Shaping a nanobody against a BON domain protein

The target is a BON domain-containing protein from Planctomycetaceae, and the sequence used may be just one domain of it.

Target sequence: MSATLFVPGPEVLAEQIELAVQSKTGGRVRGLRVHVIDGCVIISGRTSTYYNKQLVTHAAMEAADDALVMNEVEVC

The binder is a nanobody with three variable loops, CDR1 to CDR3, numbered sequentially along its chain.

Starting sequence: QVQLQESGGGLVQAGGSLRLSCAASGGVSGIYGLAWFRQAPGKAREFAAGINLYFGSIDYEDSVKGRFTISRDNAKNTMYLQMNSLKPEDTAVYYCAASSTRSTGARIDEEEYDYWGKGTQVTVSS

Predicted starting complex, target first:
Amino acid sequence: MSATLFVPGPEVLAEQIELAVQSKTGGRVRGLRVHVIDGCVIISGRTSTYYNKQLVTHAAMEAADDALVMNEVEVC
Amino acid sequence: QVQLQESGGGLVQAGGSLRLSCAASGGVSGIYGLAWFRQAPGKAREFAAGINLYFGSIDYEDSVKGRFTISRDNAKNTMYLQMNSLKPEDTAVYYCAASSTRSTGARIDEEEYDYWGKGTQVTVSS
């Protein structure tokens, strides 16, 4: 089995970010979707508090060092 | 300790296509960036196409945009360059290059690439 020399791609990064967000927010973001497009991390979904929306950005930035995060989660 | 080996070069008529491959091997390494450079006879080596593996961004030199497509297969540790609508001015030695330095862009300075292949000749006849 050959070792993988290339770092995981944007699809894997999106999965890692999604897991980090669900963990940090305790699953309180409904309809969570994460896309990594052209160097930008775009996150959408719905949650009940601005605190949870803020946790989304913090979790994404922790999971993807120095990423440009666009937090489009709605508070409703 | 990362070795890069290009293949797929050759002679092709103008308007034709070629697919270059760049196979990476060696020890454990985190490669964040890959690129193809090319050097025509008597000219400086220039960027042709690049990819940021971590964020997935891609960039092309203007003269090849729309004709060349960079891609990769992580399972095979291999990068590709699909070259379509080839012109005589595409004649060059094509080099693959790899960087272990994380960046956000798909085109970084040539000196930032740590590993280089030996090159493969592409010749486009009129």

The site includes the target's N-terminal loop around Leu5, Phe6 and Val7, a neighbouring patch around Leu13, Val36 and Gly39, and the loop from Ala64 to Ala67. All structures and binding outcomes here are computed, not measured.

Design 1 makes the mutation G27Y in CDR1, where the glycine only grazes target Leu5. After G27Y, the binder is predicted to hold the target about as tightly as the starting design does. The complex cannot be modelled with confidence, so the tyrosine's contacts are unknown.

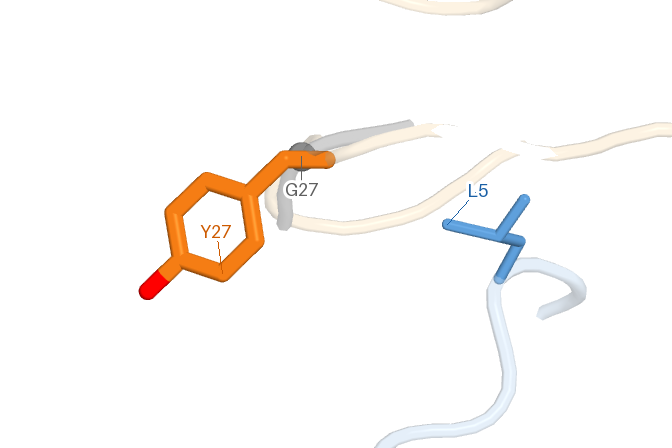
G27Y near target Leu5, with the old side chain in gray, the new one in orange and the target in blue. Here and below, any dashes link polar atoms that lie close in one sampled model; a bond that most other predictions lack is treated as absent in the text.

Design 2 introduces A106G at a CDR3 position with no steady target contact. Its predicted effect on binding, judged against the starting design, is neutral. The pose is uncertain, but the lost methyl group probably contributed little.

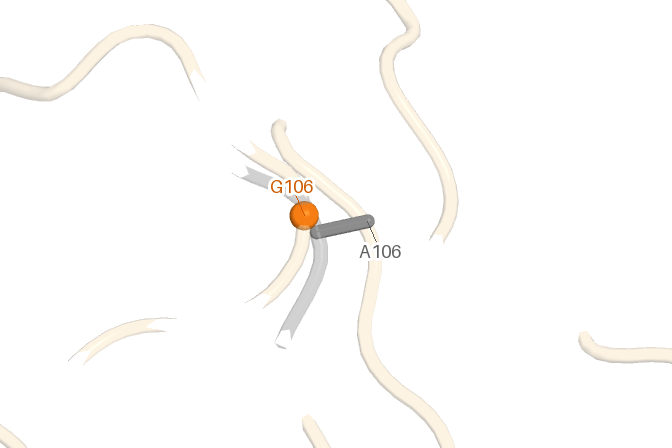
A106G, with no target residue close enough to draw.

Design 3 carries Y32F in CDR1, where the tyrosine rests against target Val7. The predicted interaction matches that of the starting design. No reliable pose emerges, though the result suggests that the hydroxyl is dispensable beside this nonpolar neighbour.

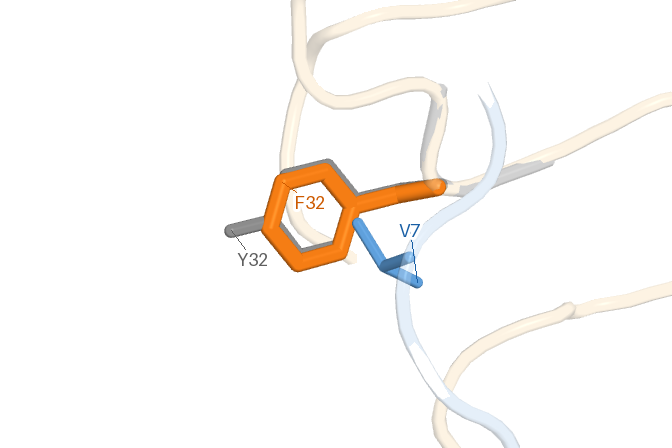
Y32F beside target Val7.

Design 4 makes Y54W in CDR2, where the tyrosine lies against target Val7 and Leu13. The mutation is predicted to render the binder more potent at binding than the starting design. Tryptophan keeps both contacts and reaches target Ala64 and Asp65, so its larger ring probably helps by covering more surface. Elsewhere, binder Gly30 gains a backbone hydrogen bond with target Leu5, while binder Ser57 loses its packing against target Asp38. This becomes the best design so far.

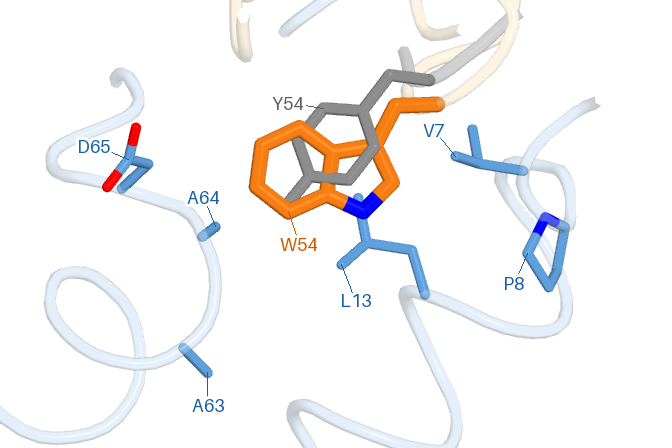
Y54W among target Val7, Leu13, Ala64 and Asp65.

Design 5 adds L34I in CDR1, at a leucine that contacts target Phe6. The binder is expected to hold on about as tightly as the best design so far. Isoleucine still meets Phe6, and binder Asn77 gains a hydrogen bond to that residue's backbone. A branched hydrocarbon of equal size seems to serve equally well, and leucine stays.

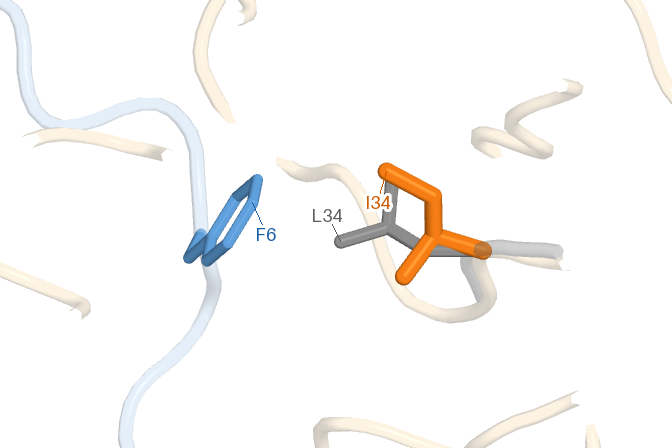
L34I beside target Phe6.

Design 6 tries G30N in CDR1, where the glycine shares a backbone hydrogen bond with target Leu5. The computed effect on binding is neutral. Asparagine gives up that bond and leans against target Val7, perhaps an even trade. The mutation is not kept.

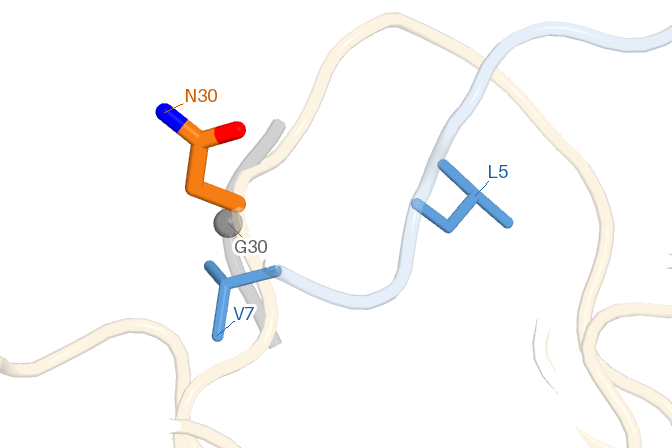
G30N with target Leu5 and Val7.

Design 7 introduces Y32Q at the tyrosine touching target Val7. The predicted interaction is far weaker than that of the best design so far, and the binder cannot be placed reliably. Since phenylalanine was tolerated, the likely fault is a polar amide where a hydrophobic side chain is needed. Tyrosine stays.

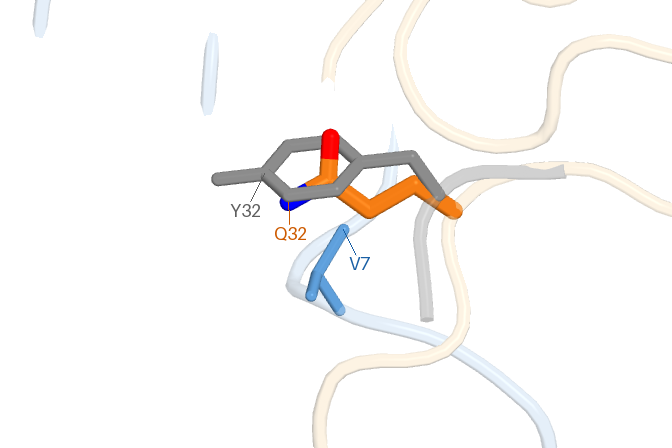
Y32Q beside target Val7.

Design 8 combines V28T+F55M+R102K. In CDR1, Val28 brushes target Leu5; in CDR2, Phe55 nestles among target Leu13, Val36, Gly39, Ala64 and Ala67; in CDR3, Arg102 forms a salt bridge with target Asp65. Together the mutations are predicted to leave the binder as potent as the best design so far, and none is kept. Methionine retains the ring's contacts except Ala64 and adds a backbone hydrogen bond with Gly39. Threonine has no steady contact, and lysine only skims Asp65. Binder Ser57 regains Asp38 while Gly30 loses its bond to Leu5. Gains and losses may cancel, but methionine appears to be an acceptable hydrophobic substitute.

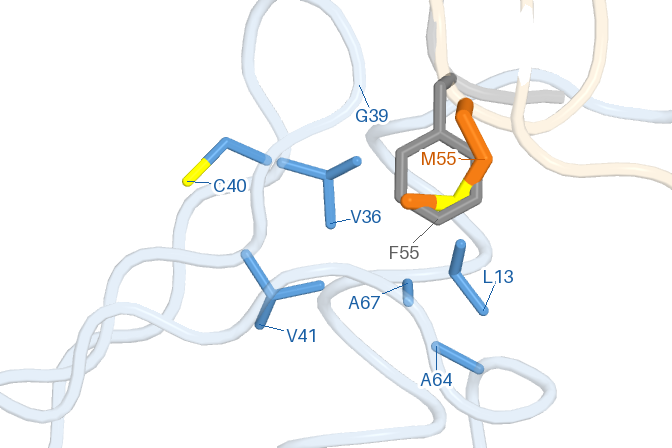
F55M among target Leu13, Val36, Gly39, Ala64 and Ala67.

Design 9 pairs F55Y+T104A, altering that same phenylalanine and a CDR3 threonine that touches target Ala67. The binder is predicted to grip more loosely than the best design so far, so both are dropped. The pose is unresolved. A hydroxyl may fit poorly in the nonpolar patch, or alanine may lose the Ala67 contact, and this pair cannot separate the two.

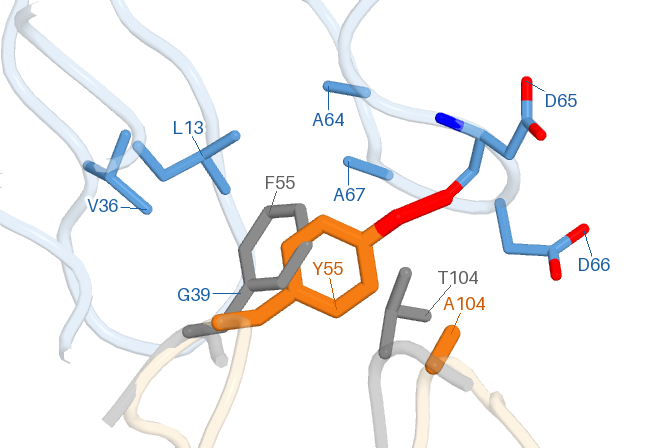
F55Y+T104A near target Leu13, Val36, Asp66 and Ala67.

Design 10 makes W54R, replacing the ring that spans target Val7, Leu13, Ala64 and Asp65. Judged against the best design so far, the predicted effect on binding is an improvement. Arginine still lies against Leu13, but also hydrogen bonds to the backbone of target Ala63 and forms a salt bridge with Asp65. Binder Ser57 gains contact with Asp38, and Gly30 loses its bond to Leu5. Like tryptophan, arginine reaches from the hydrophobic surface to the acidic loop, and its charge probably suits that loop better. Arg54 is carried forward.

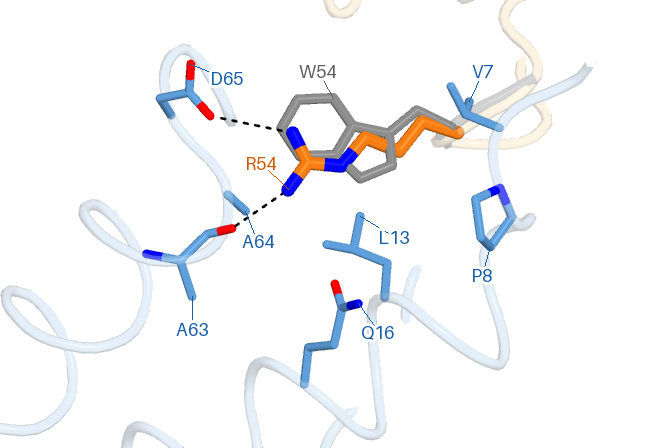
W54R among target Leu13, Ala63 and Asp65.

Design 11 tries L34M at the leucine beside target Phe6. The modelled interaction is weaker than that of the best design so far. Methionine still touches Phe6, but binder Asn74 loses its hydrogen bond to the backbone of target Val7. Unlike isoleucine, the longer, unbranched chain may shift the target's loop. Leucine stays.

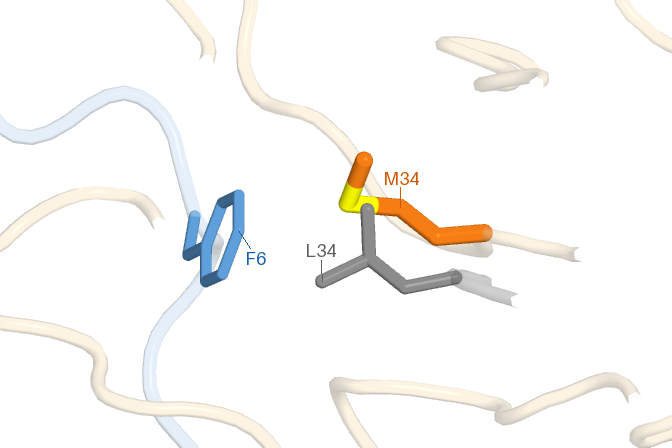
L34M beside target Phe6.

Design 12 places Y32M at the tyrosine contacting target Val7. The binder is expected to be as potent at binding as the best design so far, and the mutation is not kept. Methionine only skims Val7, and CDR1 rearranges its contacts: Ile31 lets go of target Leu5 and Phe6, while Val28 takes up Thr4, Leu5 and Phe6. Taken with phenylalanine and glutamine, this suggests that hydrophobic character matters more here than a ring.

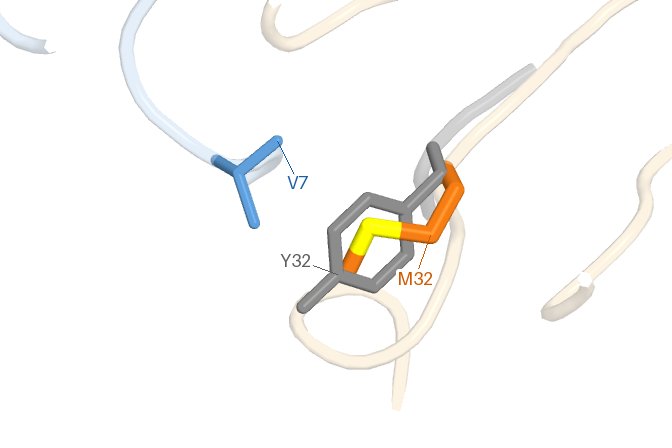
Y32M beside target Val7.

Design 13 combines R54V+F55Q, changing the arginine paired with target Asp65 and the phenylalanine seated by target Leu13 and Val36. The binder is predicted to hold on far more loosely than the best design so far, and both are discarded. No dependable pose is found. Valine cannot form a salt bridge and glutamine is polar, so either could be responsible.

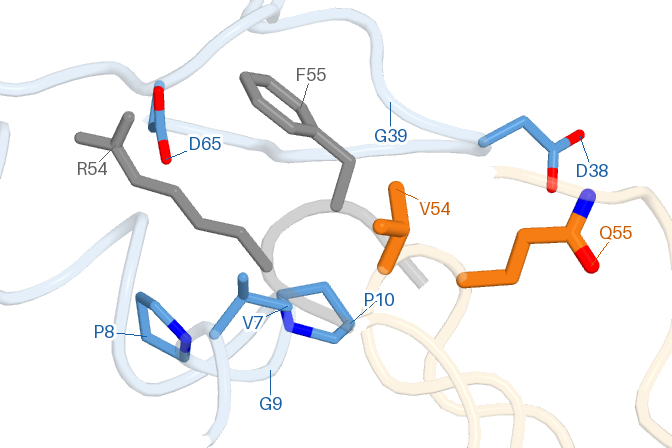
R54V+F55Q near target Val7, Gly39 and Asp65.

Design 14 makes F55Q alone, at the ring contacting target Leu13, Val36, Gly39, Ala64 and Ala67. The predicted effect is a large reduction in binding relative to the best design so far. Glutamine makes hydrogen bonds with the backbone of Gly39 and Ala64 but loses the hydrophobic packing, which those bonds apparently cannot replace. This mutation could account for the previous result by itself, leaving the cost of R54V unknown. Phenylalanine stays.

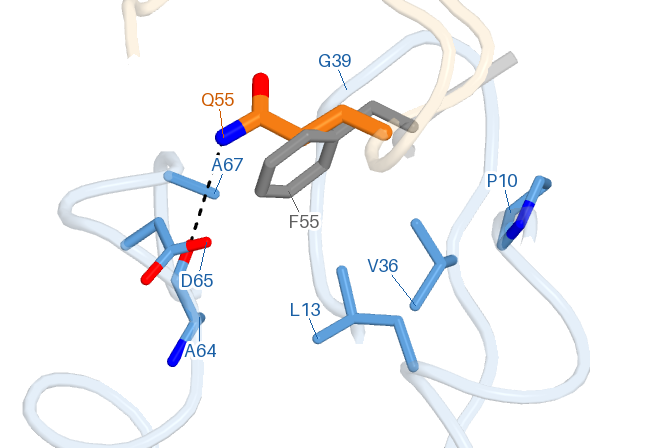
F55Q among target Leu13, Val36, Gly39 and Ala64.

Design 15 introduces T104S+G105R in CDR3, where the threonine touches target Ala67 and the glycine has no steady partner. The predicted interaction is stronger than that of the best design so far. Serine keeps Ala67 and hydrogen bonds to target Asp66 through both backbone and side chain, while arginine forms a salt bridge with Asp66. Engaging this second aspartate probably explains the gain, though neither mutation can be credited alone. Both are carried forward.

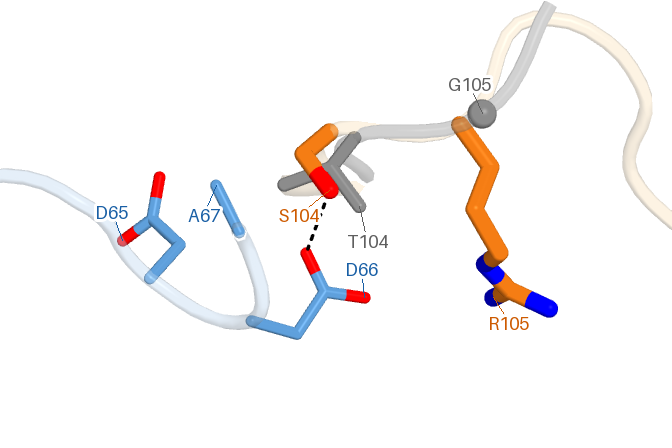
T104S+G105R with target Asp65, Asp66 and Ala67.

Design 16 combines G30S+S57N+S103N. Here Gly30 has a backbone hydrogen bond with target Leu5, Ser57 in CDR2 grazes target Asp38 and Gly39, and Ser103 in CDR3 grazes target Asp66. The set is predicted to make the binder more potent at binding than the best design so far, and it is adopted. Asn57 settles against Asp38 and Gly39, Asn103 lightly touches Asp65 and Asp66, and Ser30 has no steady contact. Fuller packing at position 57 is a plausible cause, but it is not isolated.

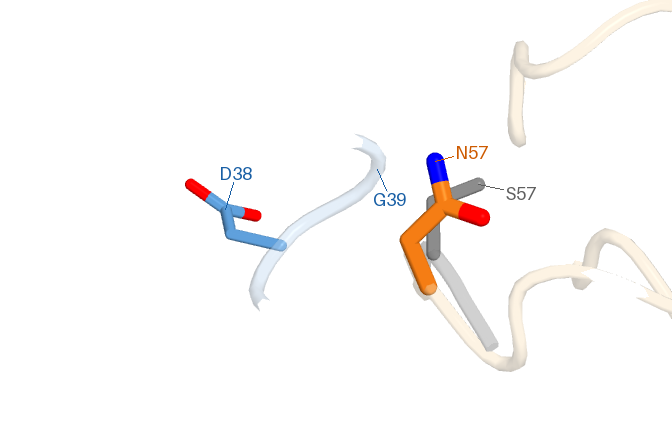
S57N beside target Asp38 and Gly39.

Design 17 tries I108L at a CDR3 residue with no steady target contact. The binder is expected to hold on about as tightly as the best design so far. Leucine also stays clear of the target, which probably explains the result, although binder Ser104 loses its packing against Asp66. Isoleucine stays.

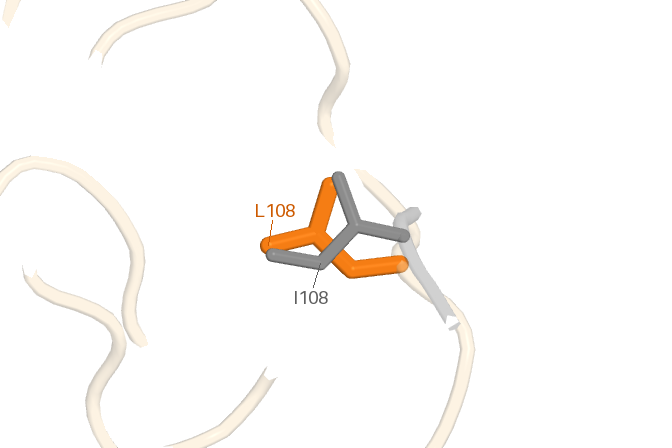
I108L, with no target residue near enough to show.

Design 18 pairs T101R+I108L, both at CDR3 positions without a steady partner. The predicted effect on binding is neutral, and neither is kept. Both new side chains remain off the target, while binder Gly26 and Val28 gain backbone hydrogen bonds to target Thr4. Positive charge seems to add little without an acidic partner.

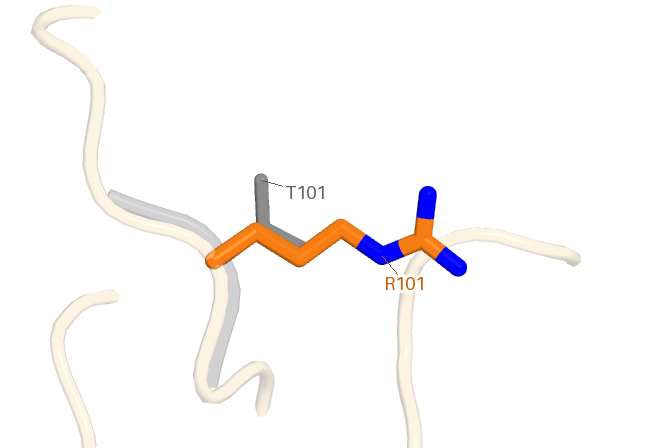
T101R, with no target residue within drawing range.

The best design overall is design 16, which differs from the start by G30S+Y54R+S57N+S103N+T104S+G105R. It is predicted to bind far better than the starting design, and its interface is modelled with confidence.

Final sequence: QVQLQESGGGLVQAGGSLRLSCAASGGVSSIYGLAWFRQAPGKAREFAAGINLRFGNIDYEDSVKGRFTISRDNAKNTMYLQMNSLKPEDTAVYYCAASSTRNSRARIDEEEYDYWGKGTQVTVSS

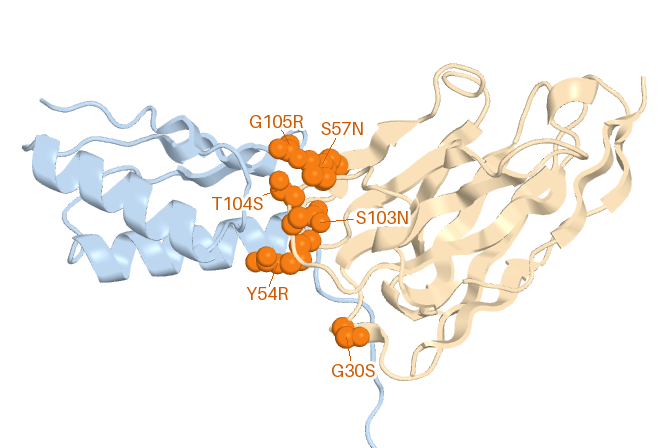
The final complex, with the target in pale blue, the binder in pale orange and the side chains that differ from the start as orange spheres.

The predictions favor a hydrophobic cradle for the target's N-terminal loop. Binder Ala24, Val28, Leu34 and Leu53 surround target Phe6, Tyr32 meets Val7, and framework Asn74 and Asn77 hydrogen bond to the loop's backbone. Position 32 accepts tyrosine, phenylalanine or methionine, and position 34 prefers leucine or isoleucine. Position 55 needs a large nonpolar side chain, such as phenylalanine, against target Leu13 and Val36.

Toward the acidic loop, the predictions favor positive charges and hydrogen bond donors: Arg54 and Arg102 for target Asp65, and Ser104 for Asp66. Ser104 arrives together with Arg105, whose salt bridge is not seen in the final model. Asn57 may help beside target Asp38. The substitutions to avoid are glutamine at 32 or 55 and methionine at 34, while changes away from the target, at 101, 106 and 108, offer no predicted gain.